A minibinder for a Sphingomonas response regulator

The starting design is an 85-residue minibinder that rests two helices against a DNA-binding NtrC family response regulator from Sphingomonas. Nothing here comes from an experiment: all structures and effects on binding are computed.

Target: MGQSNPIGSNTVLIVEPEALVRFDMIAFFEEREWRVYEAEDADQAMDILDQRKDIRVVLIDAMASGRMDGLKLAHYVRERFPPTLLFVVSGNAPIPQDALPQKATFLPKPFDLHRVMRQIEQSPVTP

Starting design: GLGLGEIIRQNYEALKLYREEEGLSKEEFLALFREFLKHWRDYREKFRDYVKKHLPEATEEEIREALREADEAIEEAIKAAEKVP

Predicted structure:
């Protein structure tokens, strides 16, 4: 069986306010033996990030809210956890490149999660 | 409703777009489509429990309607995938 060679911390944080969409993403990664943390908003995401130092990938819906919006959360992640692979997704108009944090990938909805996995596999990230 | 059928249809459209962007062969696309089917059938099986835990306001009728929408969207995807060139 051909499978990607998992690094010892295949761990993702999914920040998605829509419950059914969030469950879809959780199921996708769990089927591939990833550890998944989930958050409905930026406040929950920040709590998780403060407690867990092994998160390799963060996937943020730009519409996530809380004390800060999804874009501000993406900048927070880039500044505080620089090796992390960062994906920002949106169902609305494209986000300008200068509004995104450095080295973040923007994904317009609808997007296939296999595209995310391929980019993860092509991006050698060292925690 | 809860919109599950629409979510499934959007995910099938994303899979088709991915095929076009990556230039996937029919065989490569159908392998991903089998994963798509397994994923959504597993999701459907767990759906009721997930909704009761995370969306407690949802009524039983809303859950049943979402499951009907999901079945319809899955069948549409199967028919569409059978016709890919």
């Amino acid at each position: 069986m051909g499978q990607s060679n998992p690094i010892g911390s295949n761990t993702v944080l999914i920040v998605e306010p829509e419950a059914l969409v969030r469950f879809d993403m959780i199921a996708f990664f769990e089927e591939r033996e990833w550890r998944v943390y989930e958050a409905e908003d930026a406040d929950q995401a920040m709590d998780i990030l403060d407690q867990r130092k092994d998160i390799r990938v963060v996937l943020i819906d730009a519409m996530a809210s809380g004390r800060m919006d999804g874009l501000k959360l993406a900048h927070y992640v880039r500044e505080r956890f620089p090796p992390t692979l960062l994906f920002v997704v949106s169902g609305n108009a494209p986000i300008p490149q200068d509004a995104l944090p450095q080295k973040a990938t923007f994904l317009p909805k609808p997007f296939d999660l296999h595209r995310v996995m391929r980019q993860i596999e092509q991006s050698p990230v060292t925690p | 409703g809860l919109g599950l059928g629409e979510i499934i249809r959007q995910n099938y459209e994303a899979l088709k777009l991915y095929r076009e962007e990556e230039g996937l062969s029919k065989e490569e696309f159908l392998a991903l489509f089998r994963e798509f089917l397994k994923h959504w059938r597993d999701y459907r099986e767990k759906f009721r429990d997930y909704v009761k835990k995370h969306l407690p306001e949802a009524t039983e009728e809303e859950i049943r309607e979402a499951l009907r929408e999901a079945d319809e969207a899955i069948e549409e995807a199967i028919k569409a995938a059978e016709k890919v060139p």

The binder's first helix runs from target L20 and V21 to a charged patch around target D112, R115 and R118. Its second helix follows the target helix bearing F23, D24, A27 and E31. Each variant is compared with its parent, the best design so far.

What does D42->F do in the second helix?

Prediction: The variant binds more tightly and becomes the parent. Binder D42 sits near target E31, a like charge, whereas phenylalanine lies against target A27, E30 and E31. Removing repulsion and covering more surface probably both help.

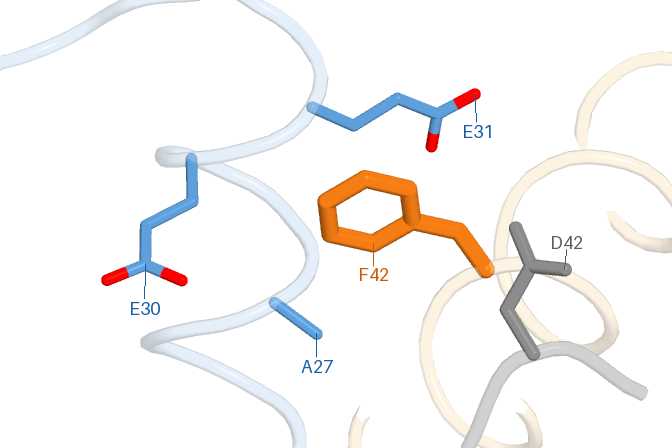
D42->F beside target A27, E30 and E31, with the old side chain gray, the new one orange and target residues blue. Each close-up shows one of several predicted models, with close polar atoms joined by dashes; a bond that most other predictions lack is treated as absent in the text.

What follows from E35->L in the same helix?

Prediction: Binding is far weaker, so the parent stays. Both side chains touch target H114, and the contacts do not readily explain so large a loss. Elsewhere, binder W40 and H54 part from target D24 and E38, respectively.

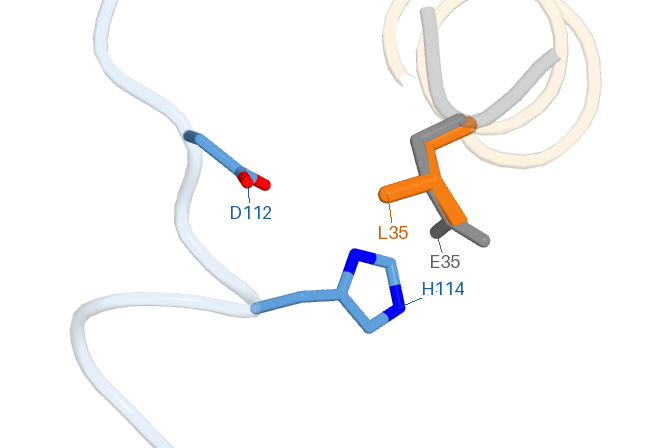
E35->L near target D112 and H114, with the old binder laid onto the new pose.

How do A14->K, E35->L and V51->E fare together?

Prediction: This variant binds far more weakly and cannot be placed reliably on the target. In the parent, binder A14 nestles against target P110 and F111, and binder V51 grazes target F23. Charged replacements may suit neither spot, but E35->L is already costly alone.

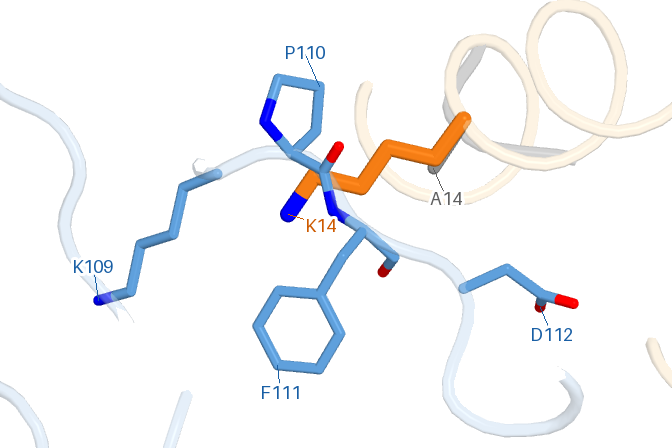
A14->K near target P110, F111 and D112, with the variant laid onto the parent's pose.

What about A14->Q in the first helix?

Prediction: Binding is about unchanged, and alanine stays. Glutamine keeps the contact with target P110 but loses F111, so its extra length appears to add nothing.

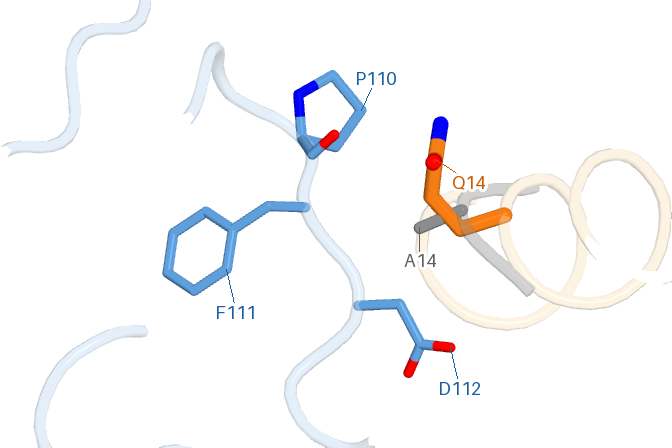
A14->Q beside target P110, F111 and D112.

One turn along, what is the effect of Y18->N?

Prediction: The variant binds far more tightly and is the new parent. Tyrosine leans on target R115 and hydrogen bonds to R118. Asparagine still touches target R115 but hydrogen bonds to D112, suggesting that a short polar group suits this site. Binder E22 also gains a salt bridge to target R115.

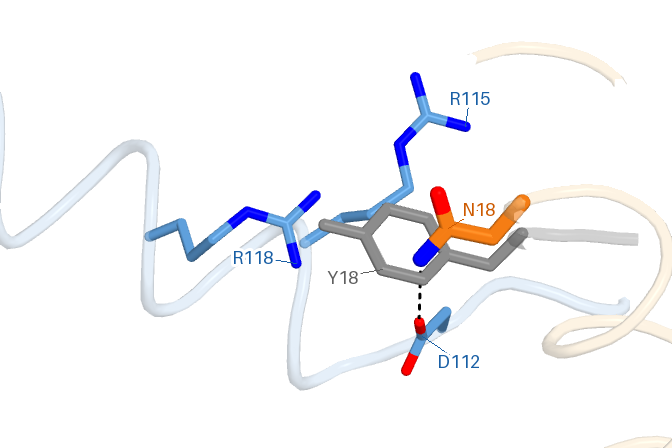
Y18->N among target D112, R115 and R118.

What happens with E22->L, K38->R and H54->N?

Prediction: Binding weakens, and none is kept. Leucine gives up binder E22's salt bridges to target R115 and R118, arginine only skims target E31, and asparagine loses binder H54's hydrogen bond to target E38. These losses plausibly outweigh a new salt bridge from binder K53 to target E38, though no single mutation can be blamed.

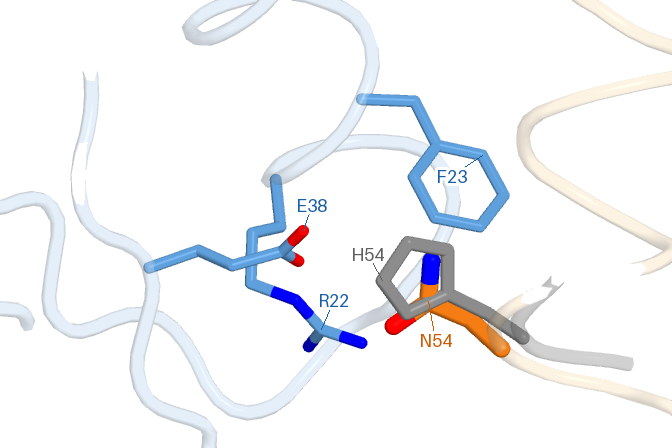
H54->N near target R22, F23 and E38.

How does the combination of E21->I, K38->M and F47->Y compare?

Prediction: It binds more weakly than the parent. Isoleucine cannot make binder E21's salt bridge to target R115, and methionine has little contact with target E31. Either ring at binder position 47 meets target L20. Lost charge pairing is a likely cause, but the effects are not separated.

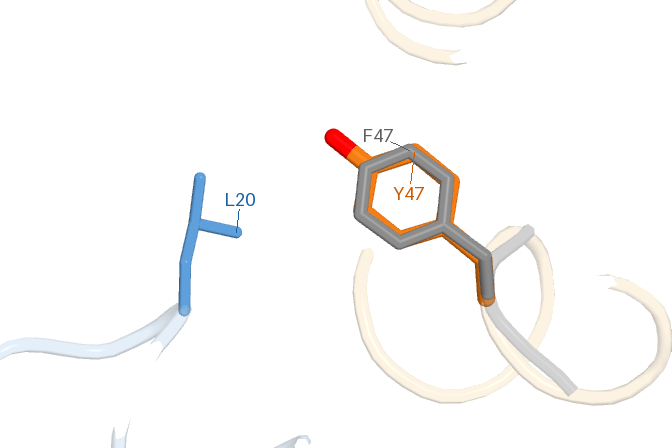
F47->Y beside target L20.

What comes of G1->Y, A14->W and V51->G?

Prediction: Binding is far weaker, with no dependable model of the complex. Binder G1 has no lasting target contact, and V51 only a marginal one. Tryptophan may crowd target P110, F111 and D112, where alanine fits, or glycine may loosen the binder's second helix.

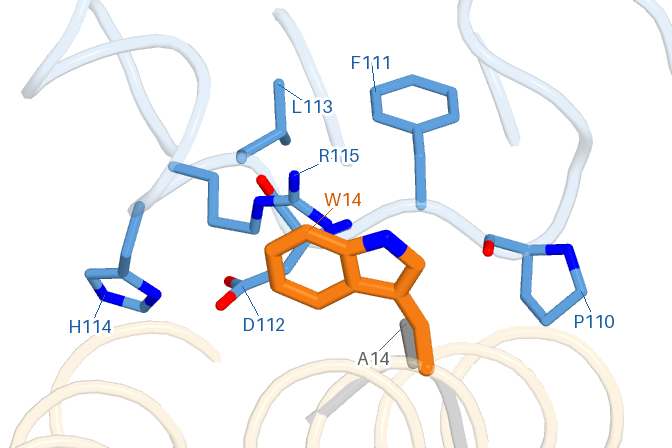
A14->W near target P110 through R115, with the variant laid onto the parent's pose.

What does H39->Q do in the middle of the second helix?

Prediction: The variant binds far more weakly, so histidine stays. Its ring lies against target D24, A27 and F28 and hydrogen bonds to D24. Glutamine retains only F28 of these and bonds to target R32 instead, while binder Y43 loses its hydrogen bond to the target L20 backbone. Histidine seems to supply both the shape and the polarity this site needs.

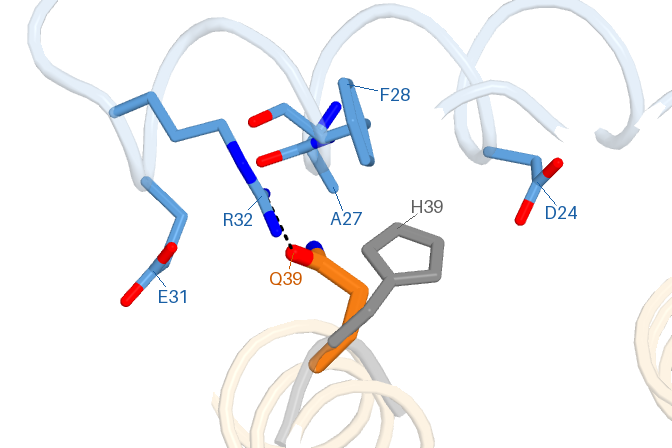
H39->Q among target D24, A27, F28, E31 and R32.

And L32->F, earlier in that helix?

Prediction: Much weaker binding results, and leucine is retained. Neither residue holds a steady target contact here, so direct contacts offer no explanation. Binder I7 loses target V21 and D24, and binder N11 loses its hydrogen bond to target D24. Perhaps the larger ring shifts the binder's helices.

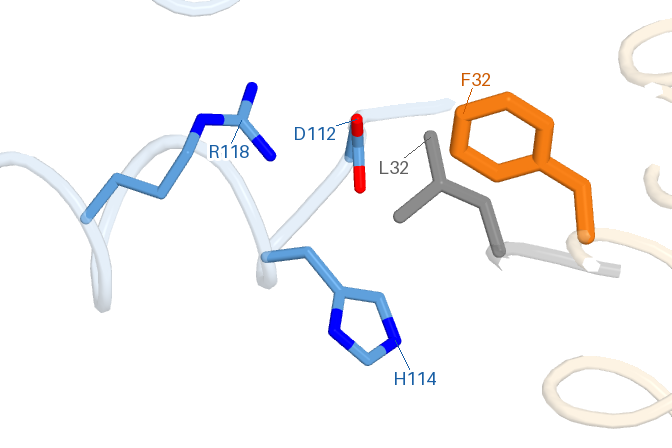
L32->F near target D112, H114 and R118.

What is the result of F36->D, F42->Y and Y43->M?

Prediction: The variant binds more tightly, and all three mutations carry forward. Aspartate hydrogen bonds to target H114, which binder F36 hardly reaches. Tyrosine at 42 keeps the ring's contacts and adds a hydrogen bond to target E30. Methionine still covers target F23, D24 and A27, though it forgoes the bond to the L20 backbone. The new polar contacts may explain the gain, but credit belongs to the set.

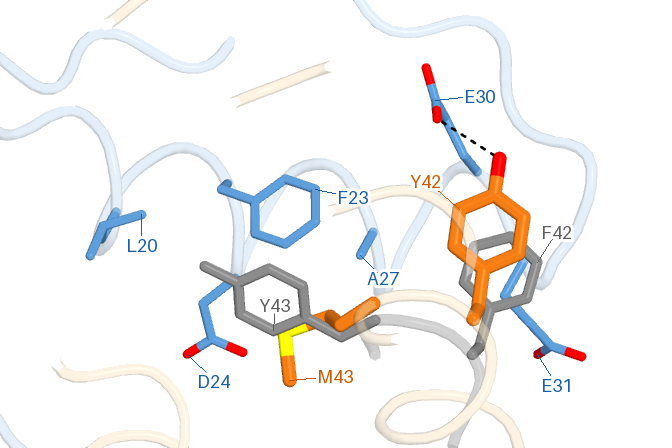
Y43->M and F42->Y along target L20, F23, D24, A27, E30 and E31.

How does this parent respond to Y42->Q, F47->G and Y50->H?

Prediction: Binding becomes weaker, so the parent stands. Glutamine loses target A27 and E30, and glycine loses target F23. Histidine keeps target F23 but drops binder Y50's contacts with target A19, R22 and I26. Together they probably leave too much of the target helix uncovered.

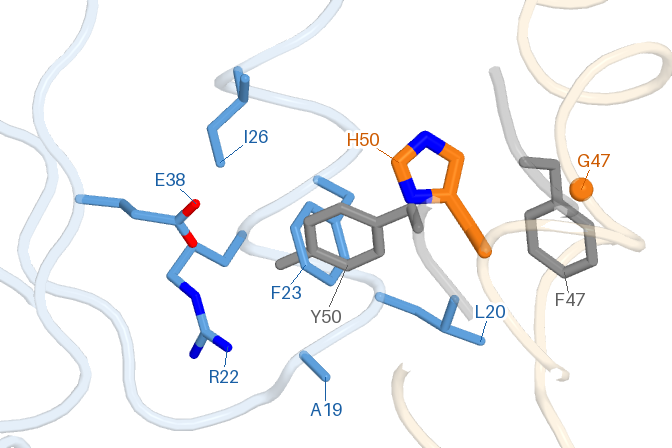
Y50->H and F47->G near target A19, L20, R22, F23 and I26.

Does I7->V in the first helix alter binding?

Prediction: There is little difference, and isoleucine stays. The shorter valine keeps target D24 but loses L20. Binder F47 picks up contact with target L20, which may compensate.

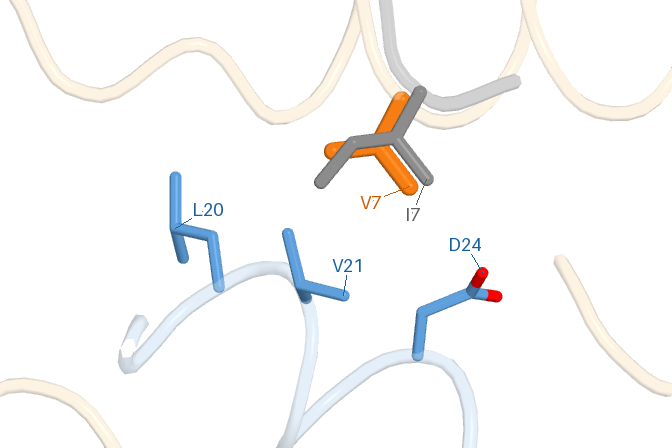
I7->V beside target L20, V21 and D24.

What do N18->L, Y42->F and V84->I do together?

Prediction: The variant binds about as tightly as the parent and is not kept. Hydrogen bonds from binder positions 18 and 42 to target D112 and E30 vanish, but the packing remains, and the backbone of binder L15 now bonds to target D112. Binder position 84 has no steady contact either way. Neither lost bond appears essential, so the earlier gain at 18 may owe something to removing the bulky tyrosine.

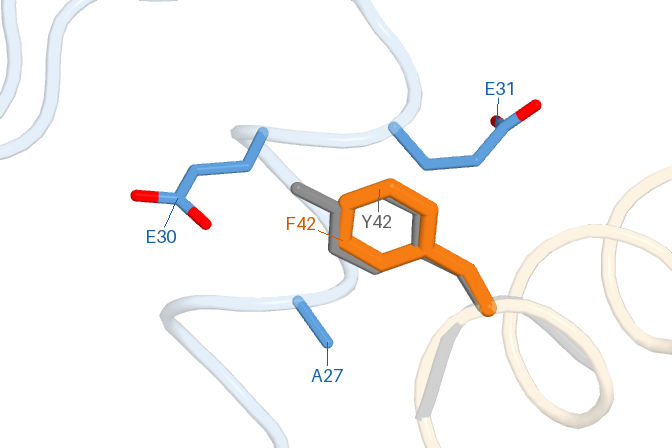
Y42->F beside target A27, E30 and E31.

What about L24->F, in the loop between the two helices?

Prediction: Binding stays roughly level, and the parent remains. Leucine has no lasting target contact and phenylalanine merely brushes target R118, probably too lightly to matter.

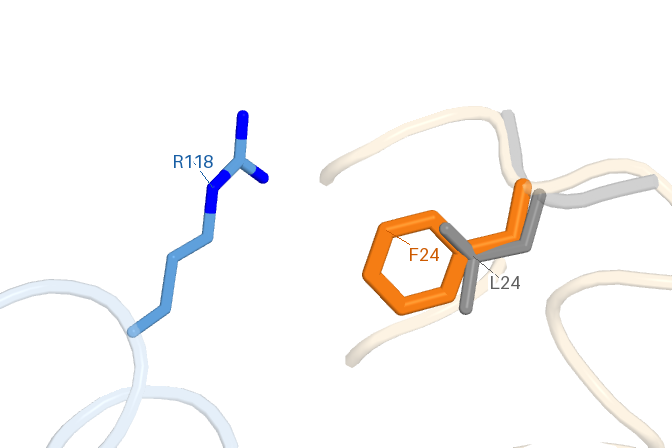
L24->F near target R118.

How does Y50->F fare?

Prediction: Binding is much the same, so tyrosine is kept. Phenylalanine loses the hydrogen bonds to target R22 and the A19 backbone, along with the I26 contact, but still rests on target A19 and F23. The ring seems to matter more than its hydroxyl.

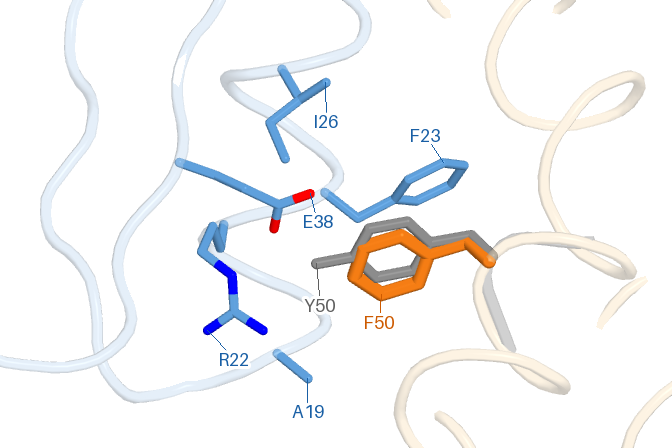
Y50->F among target A19, R22, F23 and I26.

The best design overall differs from the start by Y18->N, F36->D, D42->Y and Y43->M, and is predicted to bind far more tightly.

Final design: GLGLGEIIRQNYEALKLNREEEGLSKEEFLALFREDLKHWRYMREKFRDYVKKHLPEATEEEIREALREADEAIEEAIKAAEKVP

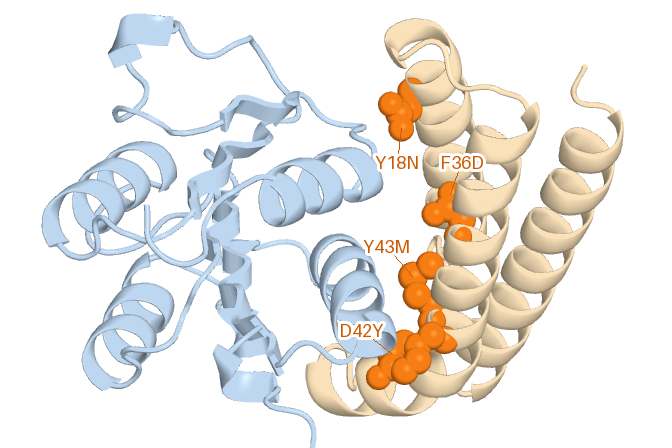
The final complex, with the target pale blue, the binder pale orange and side chains that differ from the start as orange spheres.

Along the target helix from A19 to E31, the predictions favor broad coverage by large side chains. That means histidine at binder position 39 against target D24, A27 and F28, an aromatic ring at binder 42, and binder M43, F47 and a ring at 50 around target F23. The hydroxyls at binder 42 and 50 appear optional.

At the target's charged patch, the predictions favor a side chain smaller than tyrosine at binder 18, and glutamates at binder 21 and 22 facing target R115 and R118. Aspartate at binder 36 appears to suit target H114. Support for these acids, as for binder M43 and F47, comes only from combined mutations.

The computed results argue against an acid at binder 42, glutamine at 39, leucine at 35 and phenylalanine at 32. Less certainly, they also disfavor lysine or tryptophan at binder 14 and glutamate or glycine at 51.